# A nanobody against a Pseudomonas DUF3892 protein

The surface this nanobody covers is a patch of strands and adjoining loops on a DUF3892 domain-containing protein from Pseudomonas. It mixes exposed hydrophobic side chains with polar ones and with backbone open to hydrogen bonding.

Target sequence: MRVKRTLETDQFEAQSDLGKIYTIIEETQQTGSTSKGTTEWEDGAKSYRIVDNGYANRLSETTFHNSRTGETLIRSLRD

Starting binder: QLQLVESGGGLVQPGGSLRLSCEASGFVDNVLNSGWYRQAPGKQRELVAFINSDGRINYADSVKGRFTISRDNAKNTVYLQMNSLRPEDTAIYYCAKHVIVTRRGEGYIYLYWGKGTPVTVSS

Predicted complex (target, then binder):
Amino acid sequence: MRVKRTLETDQFEAQSDLGKIYTIIEETQQTGSTSKGTTEWEDGAKSYRIVDNGYANRLSETTFHNSRTGETLIRSLRD
Amino acid sequence: QLQLVESGGGLVQPGGSLRLSCEASGFVDNVLNSGWYRQAPGKQRELVAFINSDGRINYADSVKGRFTISRDNAKNTVYLQMNSLRPEDTAIYYCAKHVIVTRRGEGYIYLYWGKGTPVTVSS
């Protein structure tokens, strides 16, 4: 039996080229296979949700693009 | 390291004006992006005004036409002129300066923050 779930696997801040600061949540799709009452999960595709602002396209480790607003986002270092 | 000190906050009646200043010391570079942000109790810090190193400016919609960001590079100071103040502008106002920092070949944004200056708009 195969089941699917979405797991939030990371969260970080990014700043747009207009100065706005956003929170980005990494969502990892997982597919589970259940055998003898045990489910084993495998990671699939990742997506990047901008809190209250749709989804971003990842361009590099640190750079993202929001096609809805046209903003370029750069990942911020934490204090 | 860069240090930022805000001043000019206080208590003002609705419709009044205040001028905030943010003086930078230590590492001073007029090519840094600068911004004013504000945080009201129980809310997230939000952008108010932004000026990049090339002089391009962006304002939050809620302050357009009322607030003006400017800078004086000779004094290493960024200003926020706040006119037609409303109770909804009540917040702690922070200035920030923004650099790109390289870690393992990747460019990240690092933000230097001031300590904040409180603004209260109340009858």

Numbering is sequential along each chain and follows no antibody scheme. The binder's framework and CDR2 loop lie over target L18 to I21, while its CDR3 loop meets target Q15, E61, T62 and the stretch from I74 to L77.

Each step makes one swap in the working design, meaning the best binder so far. All structures here, and all gains, losses and neutral effects, are computational estimates rather than measurements.

## CDR3 and CDR2 across the patch

How would you characterise the predicted outcome of G107N? Binding is impaired in the model. Glycine and asparagine at this CDR3 position both hydrogen-bond to target T62 through their backbone, so the contacts do not explain the drop. The loop may need glycine's small size or flexibility.

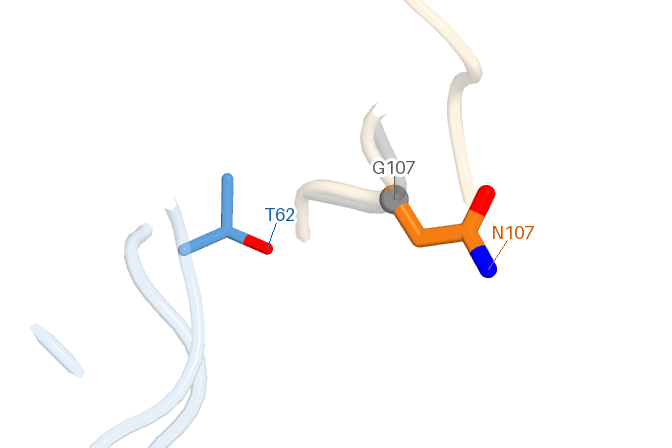
G107N beside target T62, with the old side chain gray, the new one orange and the target blue. These views use one predicted model apiece and draw its polar contacts as dashes; a bond that most other predictions lack is treated as absent in the text.

Is N58H predicted to weaken the interaction? Yes, severely. The CDR2 asparagine hydrogen-bonds to the backbone of target L18. With histidine, the model finds no reliable placement, so a poor fit for the bulkier ring is only a guess.

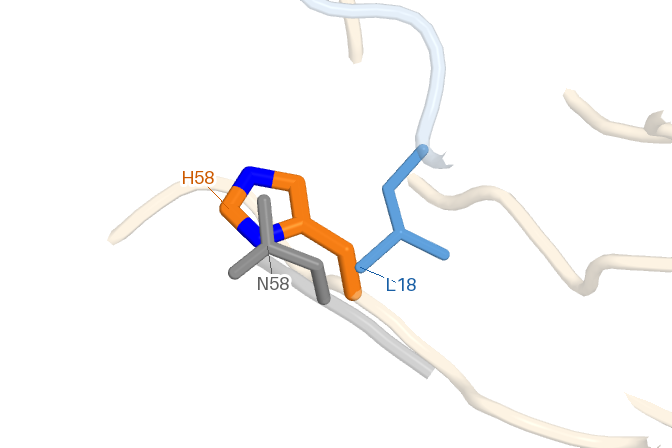
N58H near target L18.

What's the computed outcome of I100L? A large reduction in binding. The CDR3 isoleucine only grazes target I74, and leucine holds no lasting contact, although binder E106 gains hydrogen bonds to target S60 and T62. So faint a contact hardly explains the loss; isoleucine's branching near the backbone may help shape the loop.

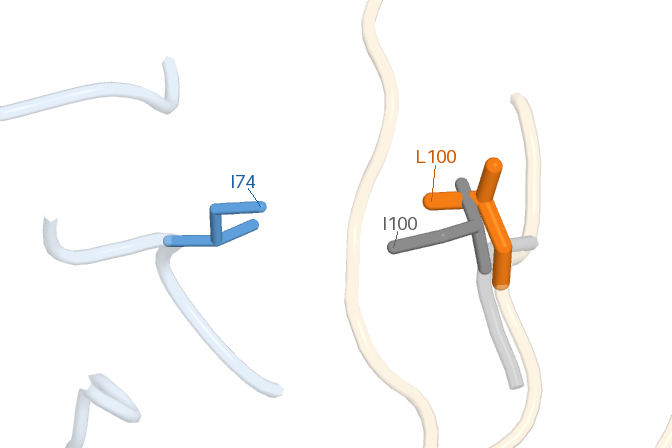
I100L with target I74.

How does L111N fare? Predicted binding improves, and the swap enters the working design. The CDR3 leucine merely brushes target Q15, I21 and S76, whereas asparagine hydrogen-bonds to Q15. Binder Y37 gives up its own bond to that glutamine. A polar partner at position 111 seems to suit the target's amide better than a loosely placed hydrocarbon.

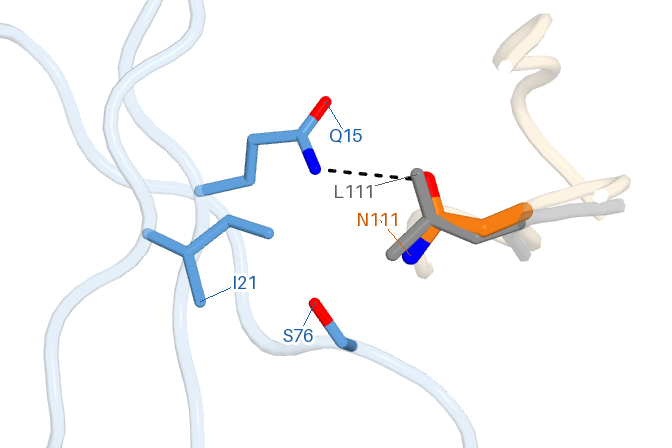
L111N among target Q15, I21 and S76.

## The CDR3 tip

Does E106R weaken the modelled interaction? Yes, greatly. Glutamate rests against target E61 and T62, but arginine finds no stable partner despite that acidic neighbour. The binder shifts, and its N58 loses the packing it has against target L18 in the working design. Opposite charges alone do not ensure a salt bridge.

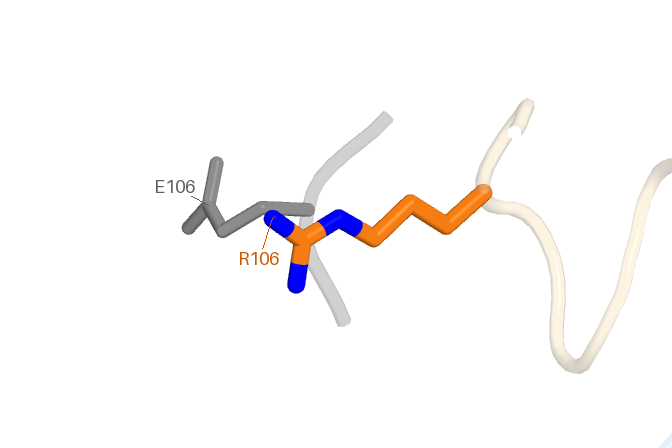
E106R, with the old binder laid onto the new pose and no target residue close enough to draw.

What's the predicted outcome of G107K? A steep reduction. In place of glycine's backbone bond to target T62, lysine forms a salt bridge with target D10 and bonds to the Q11 backbone, but also approaches the target's positive R75. The binder moves, its L47 and H98 losing their packing on target K20 and Q15 respectively. Repulsion and displacement may outweigh the new bonds.

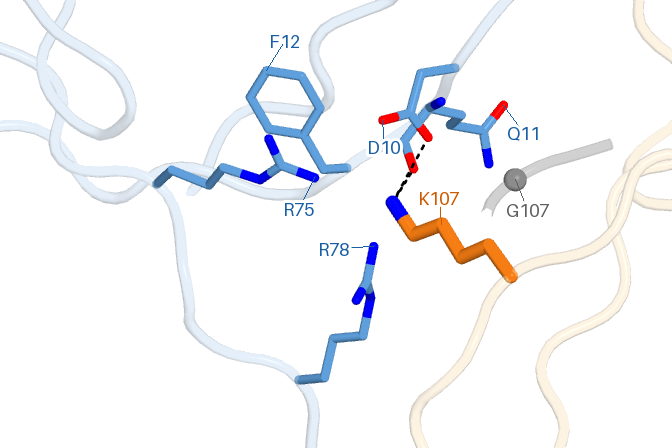
G107K with target D10, Q11, F12, R75 and R78, the old binder overlaid on the new pose.

## Around the target's L18 and L77

How would you describe the effect of F50Y? Computed binding is impaired. Either CDR2 ring lies against target L18 and G19. With tyrosine, binder N52 gains contacts with target D17 and L18, but binder D54 nears the like-charged D17, and framework Y37 and L47 lose their packing along target G19 to I21. Accommodating the hydroxyl may disturb these neighbours.

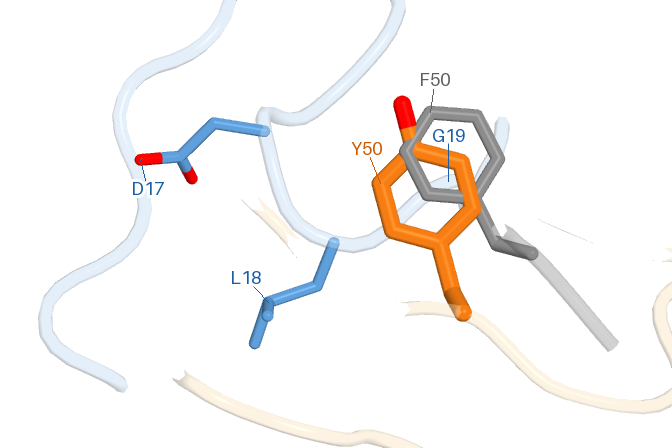
F50Y beside target D17, L18 and G19.

Is Y108I expected to weaken the interaction? Yes, sharply. The CDR3 tyrosine spans target T62, R75 and L77, while isoleucine only skims I74. Binder L47, V101 and E106 each lose a packing contact, though E106 gains a bond to target S60. A compact, branched side chain apparently cannot replace the broad ring.

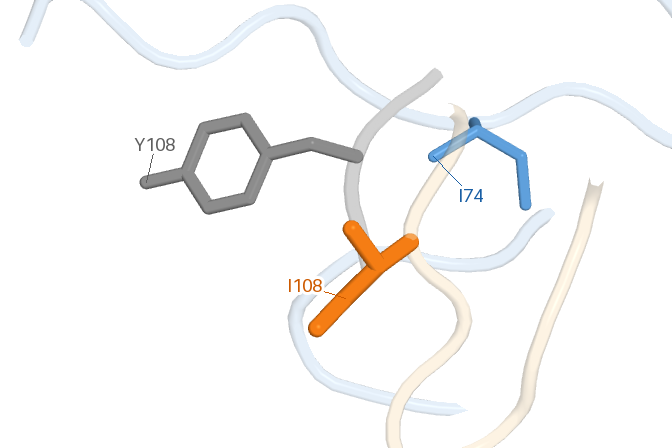
Y108I near target I74, the old binder overlaid on the new pose.

What's the modelled outcome of N58Q? A large reduction. Glutamine leans on target L18 and K20 but lacks asparagine's bond to the L18 backbone. The pose changes: binder N52 and E106 gain contacts while Y37, L47 and V101 lose some. One extra methylene probably carries the amide past its partner.

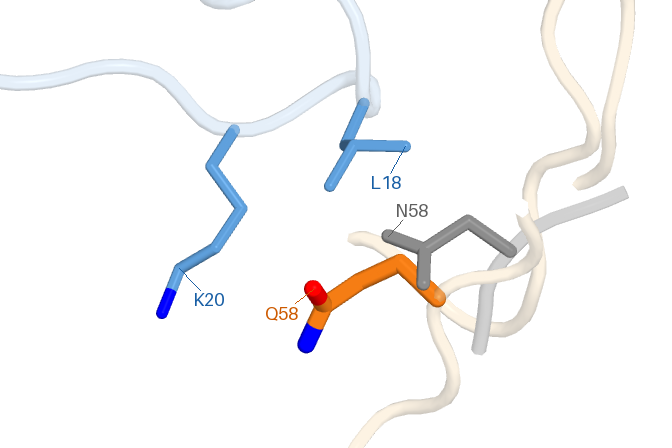
N58Q with target L18 and K20.

How would you characterise F50N? Predicted binding is about unchanged, and phenylalanine stays. Asparagine keeps the contact with target L18 but not G19, while binder I109 picks up target S76. An aromatic ring appears dispensable here.

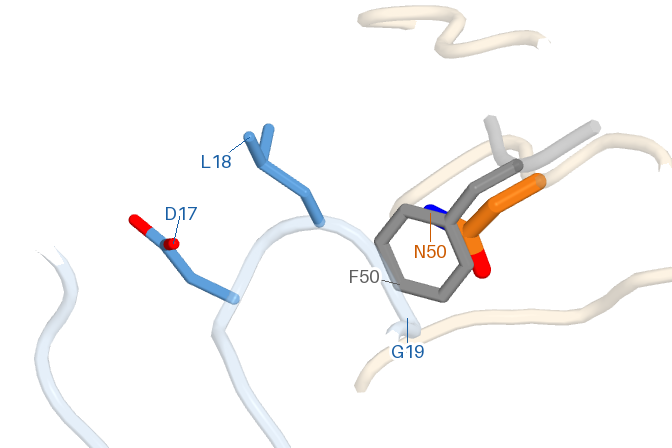
F50N beside target D17, L18 and G19.

Does V101D weaken the computed interaction? Yes, it does. The CDR3 valine sits against target L77, while aspartate makes no persistent contact, although binder I109 again reaches target S76. A carboxylate is probably a poor neighbour for that hydrophobic leucine.

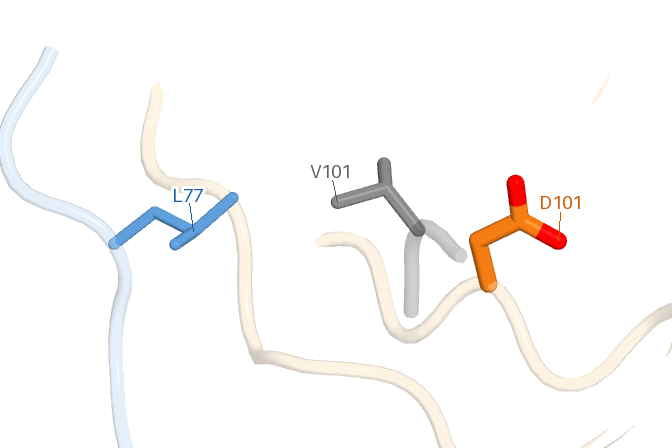
V101D near target L77.

## The target's Q15 and the surface under CDR3

What's the predicted outcome of H98S? An improvement, which joins L111N in the working design. The CDR3 histidine both presses against target Q15 and hydrogen-bonds to it; serine keeps the bond with less bulk. Framework R45 gains a salt bridge with target E13 and binder I109 meets target S76, while binder E106 leaves target T62. The smaller residue may let the surfaces settle together.

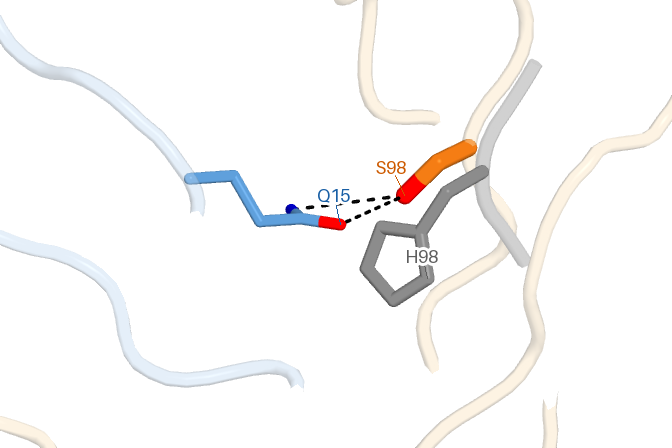
H98S with target Q15.

How does Y108R fare? Modelled binding is badly impaired. Arginine retains tyrosine's packing on target T62 and L77 and adds a salt bridge to E61, but brings positive charge beside target R75, where the ring had rested. Binder R45 also loses its bridge to target E13. Repulsion plausibly contributes to the drop.

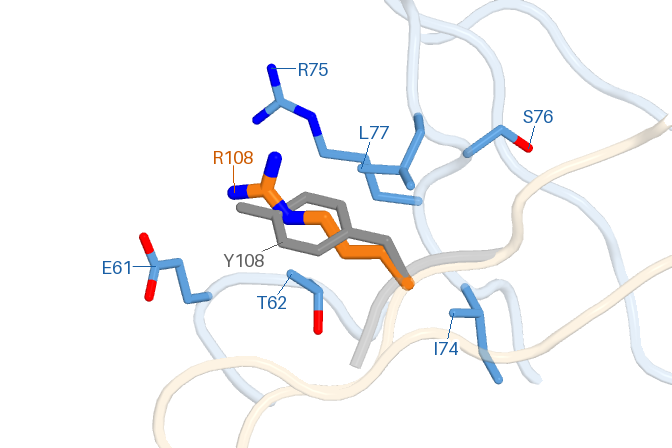
Y108R among target E61, T62, I74, R75, S76 and L77.

Is N33G predicted to weaken the interaction? No, it is essentially unaffected, and the swap is not kept. The CDR1 asparagine scarcely reaches target Q15, and glycine has no regular contact. Binder L32, N52 and R56 engage target D17, while binder R45 and I109 release target E13 and S76 respectively. These changes may cancel out.

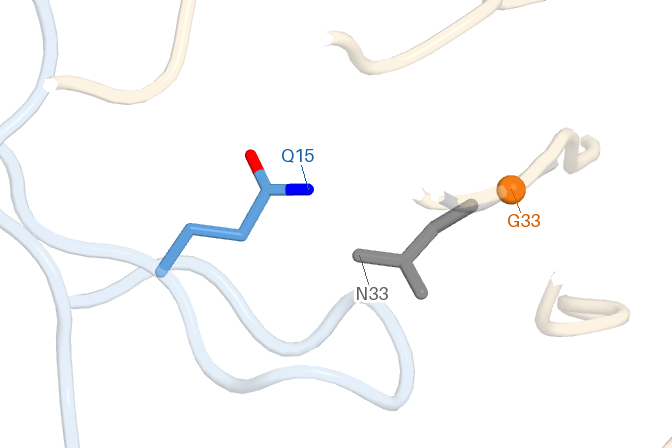
N33G near target Q15.

What's the computed outcome of Y108Q? A heavy reduction. Tyrosine's packing across target T62, R75 and L77 gives way to glancing contact with E61 and T62. Binder L47 also loses target K20, and binder I109 loses target S76. With hydrophobic, charged and polar replacements all ranking far lower, the flat, uncharged ring seems to be what fits.

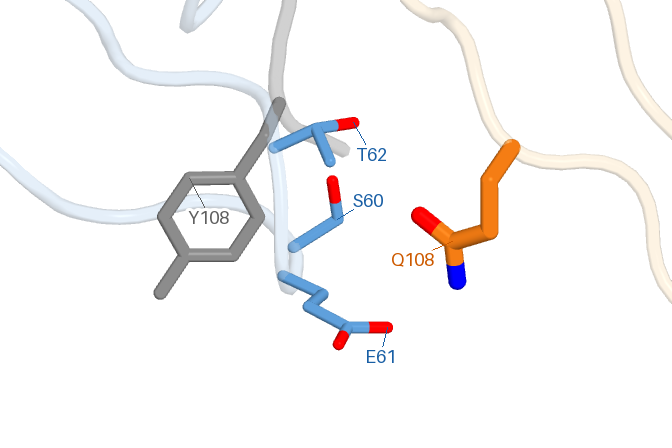
Y108Q with target S60, E61 and T62, the old binder overlaid on the new pose.

How would you describe the effect of R103I? Expected binding is much the same, so arginine remains. Both side chains at this CDR3 position lie against target L77, suggesting that the contact uses arginine's hydrocarbon stem and has little need of its charge.

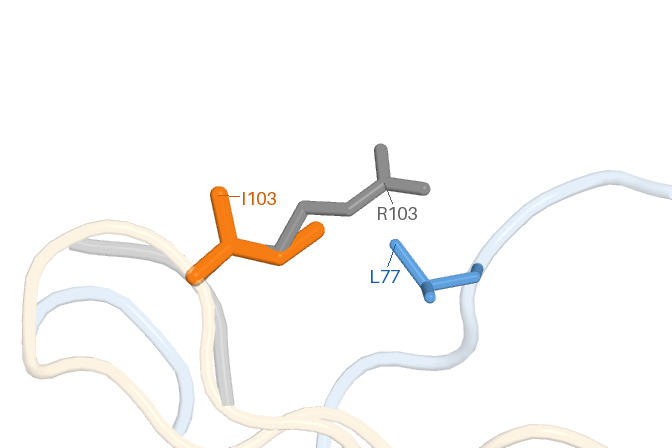
R103I beside target L77.

## CDR2 at the target backbone

Does N58D weaken the predicted interaction? Yes, it weakens it. Asparagine packs against target L18 and bonds to its backbone, whereas aspartate hardly meets it, and the bridge from binder R45 to target E13 disappears. Aspartate is similar in size but lacks the amide's hydrogen-bond donor, which is the likely difficulty.

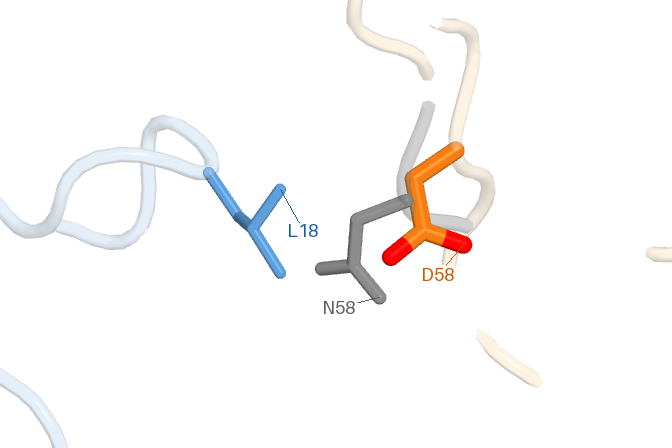
N58D near target L18.

## The whole interface

The best design in the series carries H98S+L111N. It ranks far above the start in predicted binding, and its interface is modelled with confidence.

Final binder: QLQLVESGGGLVQPGGSLRLSCEASGFVDNVLNSGWYRQAPGKQRELVAFINSDGRINYADSVKGRFTISRDNAKNTVYLQMNSLRPEDTAIYYCAKSVIVTRRGEGYIYNYWGKGTPVTVSS

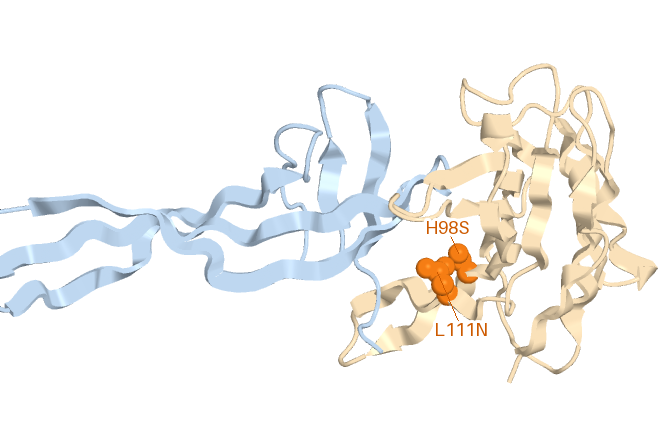
The final complex, with the target pale blue, the binder pale orange and the side chains of H98S+L111N as orange spheres.

At target Q15, the predictions favor compact polar partners, binder S98 and N111, over the histidine and leucine they replace.

Around target L77 they favor nonpolar packing, supplied by binder V101, Y108 and Y110, with either arginine or isoleucine at 103. Avoid aspartate at 101 or losing the ring at 108. Binder I109 pairs its backbone with target R75 and L77, although neither it nor binder Y110 is varied here. Nearby, keep binder I100, E106 and G107. Positive side chains at 106, 107 or 108 all rank far lower, even when they form a salt bridge.

Along target L18 to I21, the predictions favor asparagine at binder position 58, apparently for a donor of just that reach. Binder position 50 accepts phenylalanine or asparagine more readily than tyrosine, and framework Y37, L47 and W113 complete the packing. Avoid buying a new polar contact at the cost of that existing fit.